# Designing a minibinder against a bacterial DUF2203 protein

A tryptophan sits in a loop of this bacterial DUF2203 family protein, with an arginine, an aspartate and a phenylalanine close by. Together with neighboring helices and loops, it forms the site for a helical minibinder of 94 residues.

Target sequence: MPRRHFTPKQANRTLPLVRRIAADILAAGDELRSLGETPPAESVQALRQRIRDLMDELESIGCSWRDWDFETGLVDFPARIDGRPVLLCWRSDEETITWYHTPEGGYAARRPIPADLL

Starting binder: MSVEQYLDAIRNAIDAGDLKRTLDLLRELVKEHIEAPEKIAQALRMLANMVALFDIDPDNKDVKEFIKELKEKSPVMKELGDELEKQIKALNPR

Modelled complex:
Amino acid sequence: MPRRHFTPKQANRTLPLVRRIAADILAAGDELRSLGETPPAESVQALRQRIRDLMDELESIGCSWRDWDFETGLVDFPARIDGRPVLLCWRSDEETITWYHTPEGGYAARRPIPADLL
Amino acid sequence: MSVEQYLDAIRNAIDAGDLKRTLDLLRELVKEHIEAPEKIAQALRMLANMVALFDIDPDNKDVKEFIKELKEKSPVMKELGDELEKQIKALNPR
């Protein structure tokens, strides 16, 4: 029912856990790609289920996986800045969470989080 | 819209589980950015993963129609459509 909201500091404190989950999702994606053209059905089904379970773990923490090609890792954290709902935006090659965007604008329109909120 | 704006819109449609909107956005991306085949390929991988992770029928008629339309656009788009079919099949083995 209630959706968790993060401050930028809270999101960055959560990041070590989120980074591990994201790495596991990306590793599962790499494993799927490495199975070849006629992979065993059980192996594919297990990896698909593992990805779903890991994405559900992110949701239970309160954030969402956004990288649907499973190559880089993109995670959004619900937040408020100046009283407005936003998404803090983390790409898995970034050391910390320093970007945000509106829900409508998406990754393409992300902006720096004001330094005083970090 | 820019290529990156299309990719964001596609991510949002997939998040919502909206296959028809995902396919419509893909059609627009191809129409407006046919000269960006690597970005189109990225978006097509997103579709393949949507089909797999949302348990969408790999023989879904809307997906099949989209792939047929895609392959008719150019030789490069035919190659991308062939690759998309292989990805869907590999992610949904029988």

All structures and effects on binding here are computed rather than measured, and may be mistaken. Each design makes one replacement in the binder and is compared with the best design so far, initially the starting binder.

## R45L

Problem: The binder's Arg45, in helix 3, forms salt bridges with the target's Asp69 and Glu71. What happens with leucine here?

Solution: The design ranks far worse. Leu45 touches both acidic residues but cannot balance their charge, which probably explains the loss.

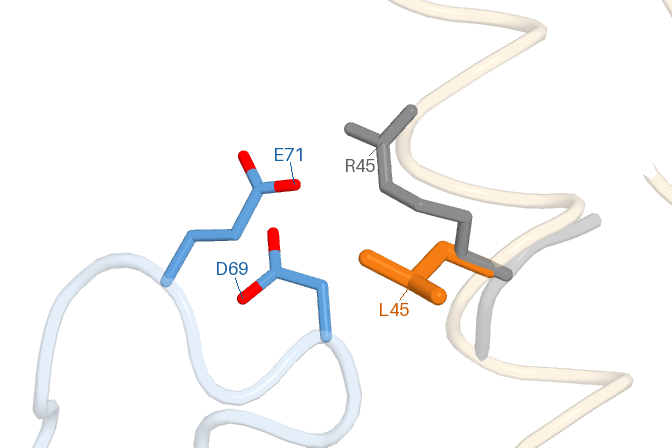
R45L beside the target's Asp69 and Glu71, with the old side chain gray, the new one orange and target residues blue. Only one of the repeated predictions is pictured each time, with dashes for its possible hydrogen bonds; some don't hold up in repeat predictions, and the text doesn't count them.

## D55Q

Problem: Asp55, in the binder loop after helix 3, forms salt bridges with the target's Arg48 and Arg52. How does glutamine compare?

Solution: It comes out behind in the prediction. Gln55 only grazes Arg48 and both bridges disappear, suggesting that these arginines need a negative partner.

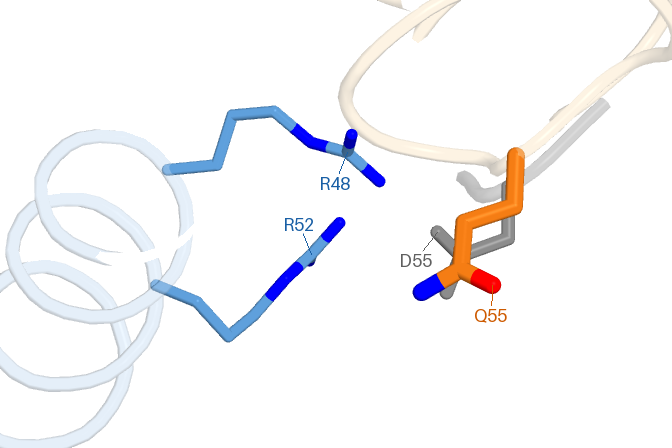
D55Q with the target's Arg48 and Arg52.

## N49Y

Problem: Asn49, in binder helix 3, hydrogen-bonds to the backbone of the target's Trp68 and rests against Phe70. What does tyrosine do here?

Solution: It is predicted to be very damaging. Tyr49 touches the target's Asp69 and Phe70, but the backbone bond is gone, as are the salt bridges from binder Arg45 to Asp69 and binder Asp55 to Arg52. The ring may be too bulky.

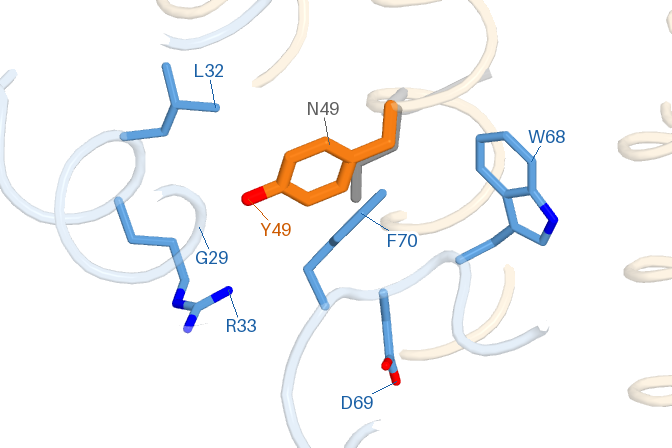
N49Y among target residues including Trp68, Asp69 and Phe70.

## D8E

Problem: Asp8, in binder helix 1, lies against the target's Gly106 and Tyr107 and hydrogen-bonds to the backbone of Tyr107 and Ala108. Does lengthening it to glutamate matter?

Solution: The replacement is predicted to be tolerated, with little change, so Asp8 stays. Glu8 keeps the Gly106 contact and trades the backbone bonds for a salt bridge with the target's Arg66, perhaps an even exchange.

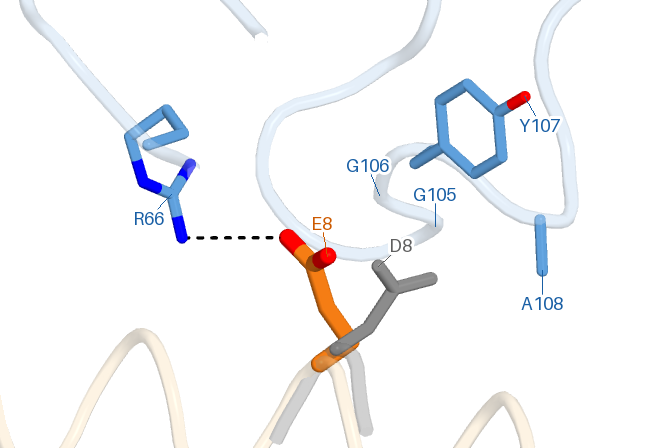
D8E with the target's Arg66 and Gly105 through Ala108.

## D8T

Problem: How does threonine fare in place of the binder's Asp8, against the target loop from Gly106 to Ala108?

Solution: The calculation strongly disfavors it. Thr8 touches only Gly106. Short and neutral, it seems to offer neither aspartate's backbone bonds nor glutamate's salt bridge.

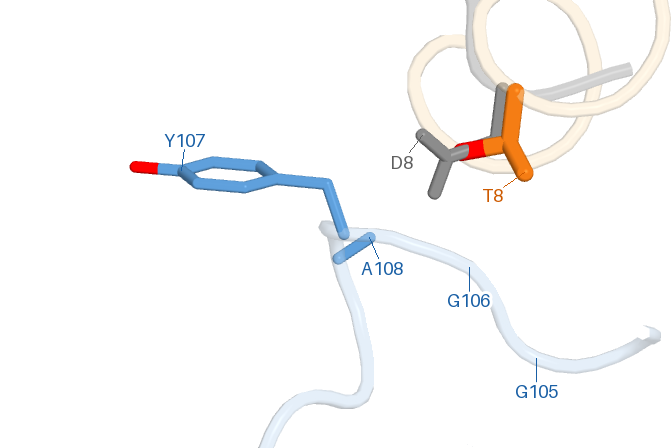
D8T with the target's Gly105 through Ala108.

## P93H

Problem: Pro93, in the binder's tail, nestles against the target's Ala41 and Val44. What follows from histidine here?

Solution: The design ranks worse. His93 contacts the target's Thr38, Pro39 and Ala41 and hydrogen-bonds to the Pro39 backbone, but leaves Val44. Proline's rigid, nonpolar ring may suit this patch better.

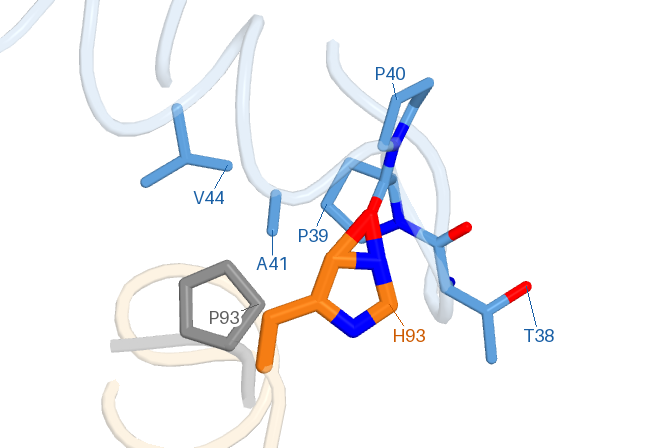
P93H with the target's Thr38 through Ala41 and Val44.

## Q87R

Problem: Gln87, in binder helix 5, has no lasting contact with the target. What is the effect of arginine?

Solution: It is predicted to improve binding and is carried forward. Arg87 merely brushes the target's Arg33, so the contacts do not explain the gain.

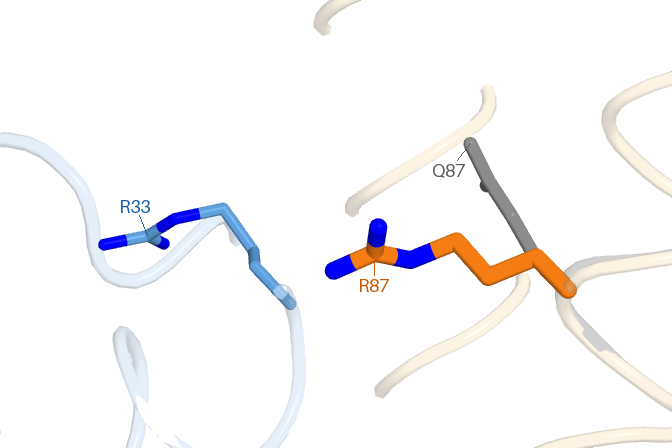
Q87R near the target's Arg33.

## R11K

Problem: Arg11, in binder helix 1, now lies against the target's Trp68 and Leu74. How does lysine compare?

Solution: Lysine comes out behind in the prediction. It keeps the charge and the Trp68 contact but loses Leu74, so arginine's longer reach and flat tip probably matter.

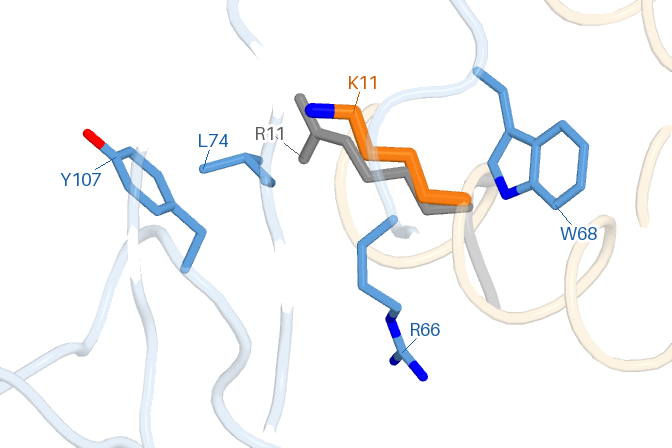
R11K with the target's Arg66, Trp68, Leu74 and Tyr107.

## M46K

Problem: Met46, in binder helix 3, touches the target's Trp68 and Asp69. What happens with lysine?

Solution: It is predicted to impair binding severely. Lys46 keeps both contacts and forms a salt bridge with Asp69, but the binder's Arg45 loses its bridges to Asp69 and Glu71. The adjacent positive charges may compete for the same partner.

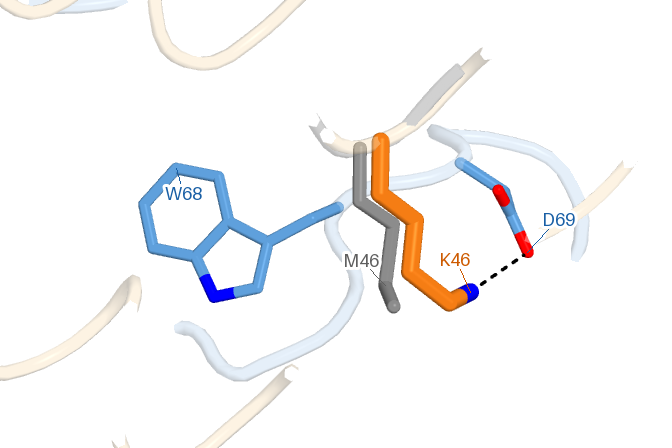
M46K with the target's Trp68 and Asp69.

## D8Q

Problem: The binder's Asp8 bonds to the target backbone at Tyr107 and Ala108. How does glutamine do in its place?

Solution: The design ranks worse. Gln8 touches Gly106 and keeps the bond to Tyr107, but not to Ala108. Since similarly sized glutamate was tolerated, the missing charge is a likely cause.

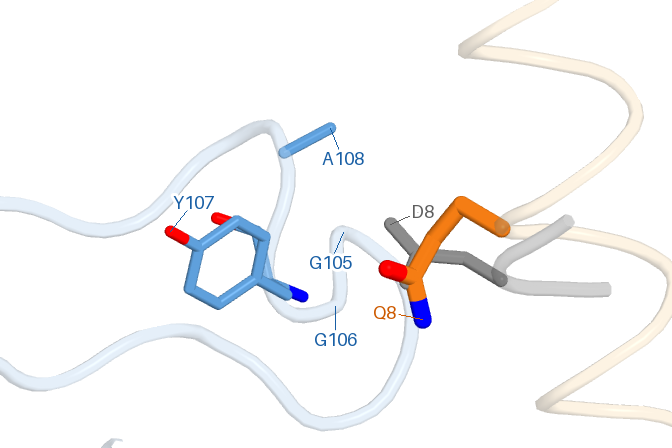
D8Q with the target's Gly105 through Ala108.

## D8Y

Problem: What if tyrosine replaces the binder's Asp8 beside the target's Gly106, Tyr107 and Ala108?

Solution: It falls far behind in the prediction. Tyr8 touches Gly106 and hydrogen-bonds to the backbone of the target's Pro103, giving up the original bonds. Across these replacements, an acid appears to fit best, with glutamine's partial bonding perhaps softening its loss.

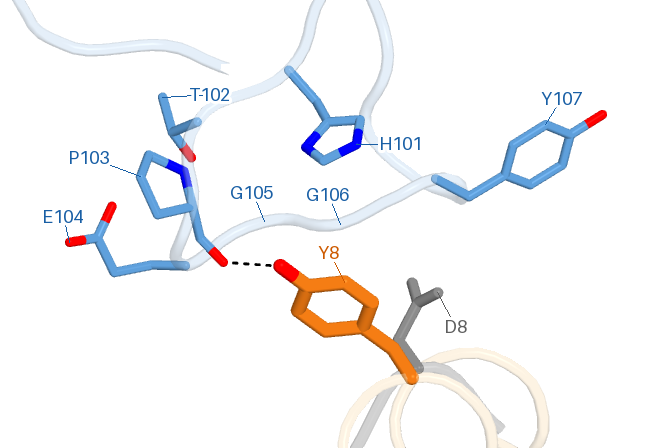
D8Y with the target's His101 through Tyr107.

## D15L

Problem: Asp15, in binder helix 1, forms a salt bridge with the target's Arg66 and a hydrogen bond with Trp68. What does leucine do here?

Solution: Leucine is favored by the calculation and joins Arg87 in the best design so far. It lies against Arg66 and Trp68, while the backbone of binder Arg11 gains a hydrogen bond to Trp68. The salt bridge may not have repaid the cost of shielding aspartate from water.

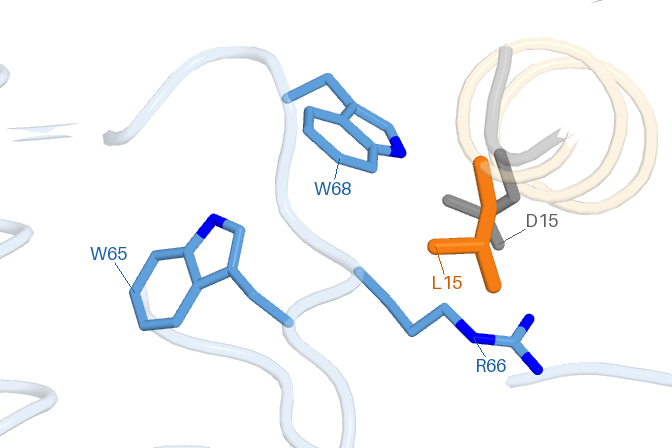
D15L with the target's Trp65, Arg66 and Trp68.

## R94K

Problem: Arg94, the binder's last residue, just grazes the target's Ala41. Does lysine make a difference?

Solution: The design ranks about the same, and Arg94 stays. Lys94 makes the same faint contact, so this position probably contributes little.

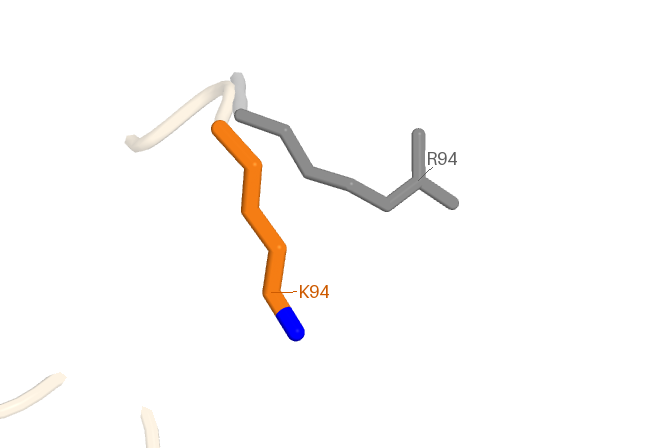
R94K, with no target residue close enough to be drawn.

## N49Q

Problem: The binder's Asn49 bonds to the target's Trp68 backbone and touches Phe70. How does glutamine, one carbon longer, compare?

Solution: It is predicted to be highly damaging. The binder cannot be placed reliably on the target, so the new contacts are unknown. Together with the tyrosine result, this suggests that the site needs asparagine's short reach.

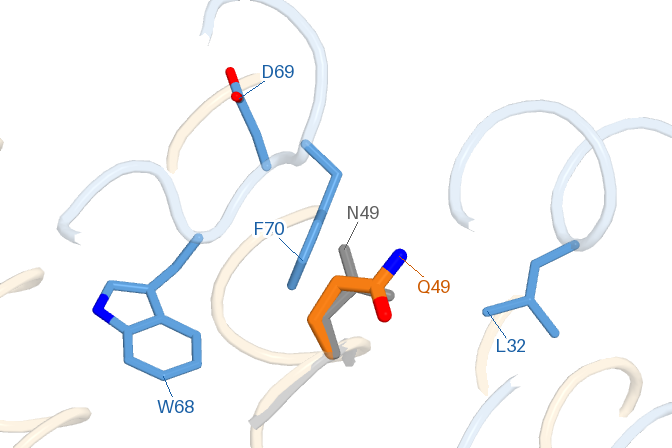
N49Q with the target's Leu32, Trp68, Asp69 and Phe70.

## L15S

Problem: The binder's Leu15 rests against the target's Arg66 and Trp68. What happens with serine?

Solution: Serine comes out ahead in the prediction and is kept. It hydrogen-bonds to both residues and still touches Arg66, while binder Arg11 loses its backbone bond to Trp68. Both neutral residues outrank aspartate, and serine may do best by bonding without bringing a charge.

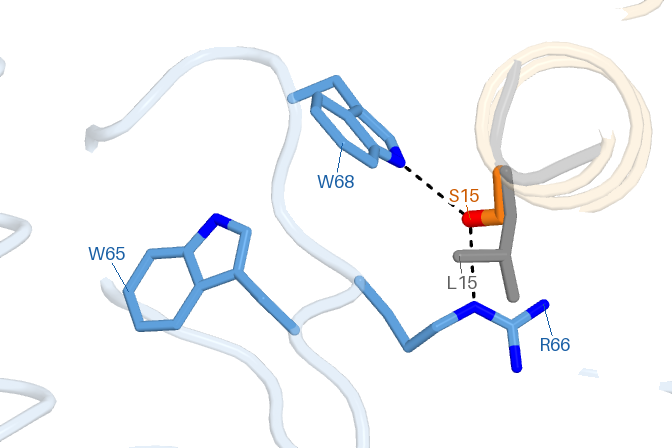
L15S with the target's Trp65, Arg66 and Trp68.

## L53V

Problem: Leu53, in binder helix 3, sits among the target's Arg48, Ile51, Trp68 and Phe70, and its backbone hydrogen-bonds to Arg52. How does valine fare?

Solution: The calculation disfavors it. Val53 touches Ile51, Arg52, Trp68 and Phe70 but loses Arg48 and the backbone bond. Valine probably fills this pocket less well, and it is generally less suited to helices.

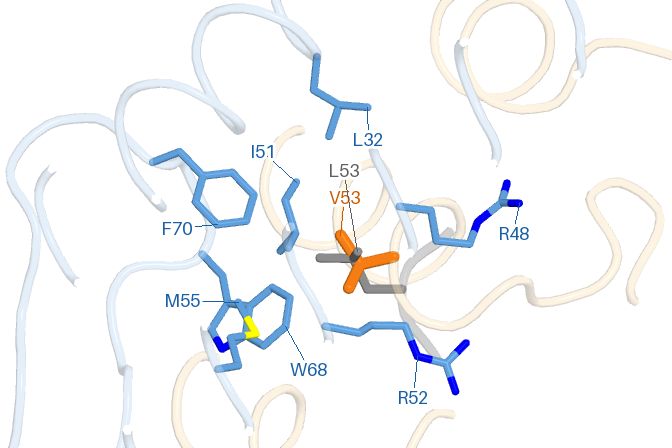
L53V among target residues including Arg48, Ile51, Arg52, Trp68 and Phe70.

## F54Q

Problem: Phe54, in binder helix 3, leans on the target's Trp68. What is the effect of glutamine?

Solution: The prediction is essentially unchanged, so Phe54 stays. Gln54 hardly reaches Trp68, and binder Arg11 also loses contact with it. The aromatic ring at position 54 thus seems dispensable.

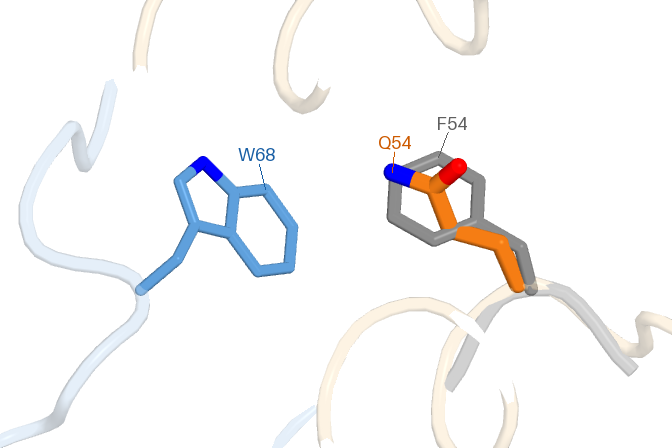
F54Q with the target's Trp68.

## V63I

Problem: Val63, in binder helix 4, makes no persistent target contact. Does isoleucine change anything?

Solution: It is predicted to be tolerated without gain, and Val63 remains. Ile63 also stays clear of the target, which probably explains the unchanged rank.

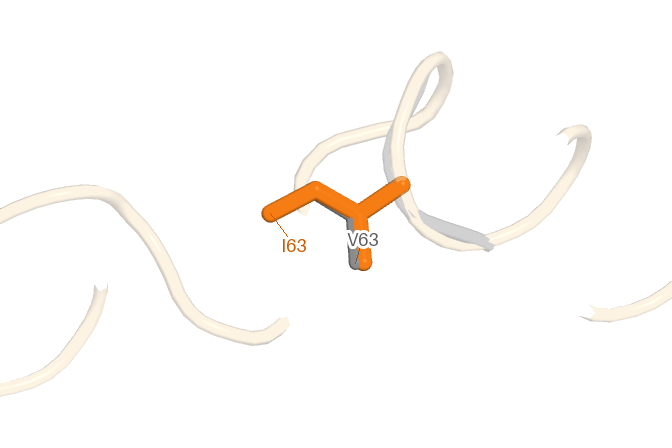
V63I, with no target residue near enough to be drawn.

## A52D

Problem: Ala52, in binder helix 3, touches the target's Arg48 and hydrogen-bonds to it through its own backbone. What does aspartate do here?

Solution: It is predicted to impair binding. Asp52 forms a salt bridge with Arg48, but the backbone bond disappears, as does binder Leu53's contact with that arginine. The added acid may draw Arg48 out of a better arrangement.

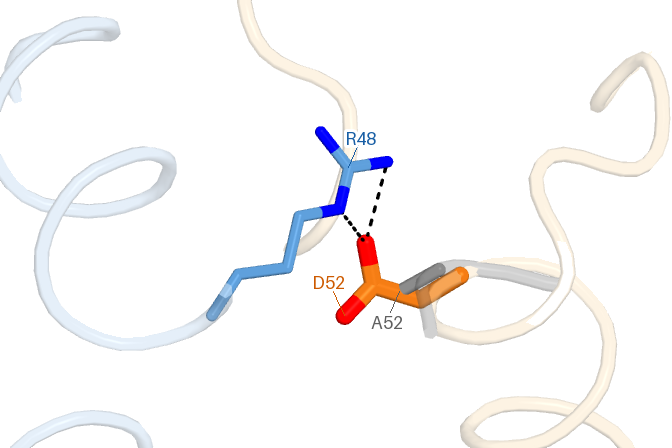
A52D with the target's Arg48.

## The final design

The best design overall carries Q87R+D15S, with serine reached by way of leucine. It ranks far better than the starting binder, and its interface is predicted with confidence.

Final binder: MSVEQYLDAIRNAISAGDLKRTLDLLRELVKEHIEAPEKIAQALRMLANMVALFDIDPDNKDVKEFIKELKEKSPVMKELGDELEKRIKALNPR

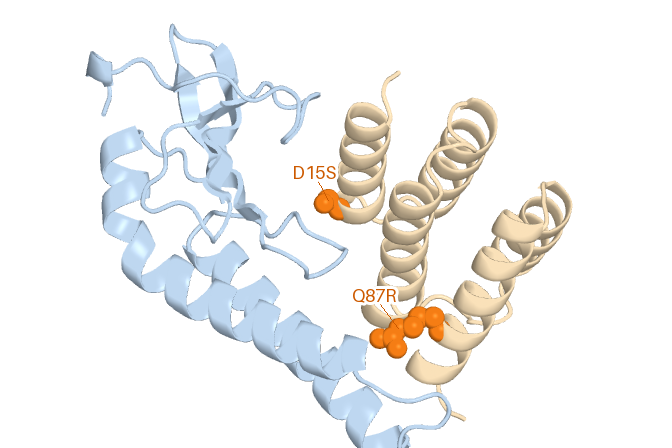
The whole final complex, with the target pale blue, the binder pale orange and side chains that differ from the start as orange spheres.

## What this target wants from a binder

The predictions favor an interface built around the target's Trp68 loop. From binder helix 3, they favor asparagine at 49 to bond with the loop's backbone, arginine at 45 to pair with Asp69, and methionine rather than lysine at 46. Leucine at 53 fills the pocket by the target's Ile51 and Phe70, while alanine at 52 and aspartate at 55 suit the target's Arg48 and, for the aspartate, Arg52.

In binder helix 1, the predictions favor an acid at 8, arginine at 11, and a neutral residue at 15, serine above all. Near the binder's end, they favor proline at 93 and arginine at 87, which in the final model touches the target's Arg33 and hydrogen-bonds to the Leu32 backbone. Binder positions 54, 63 and 94 each tolerate the one replacement tried.

The calculation disfavors enlarging binder Asn49, shortening Leu53, or removing the charge at 8, 45 or 55. It also warns against adding a charge merely because an opposite one lies nearby: lysine at 46 and aspartate at 52 each form a new salt bridge, yet displace existing bonds and rank worse.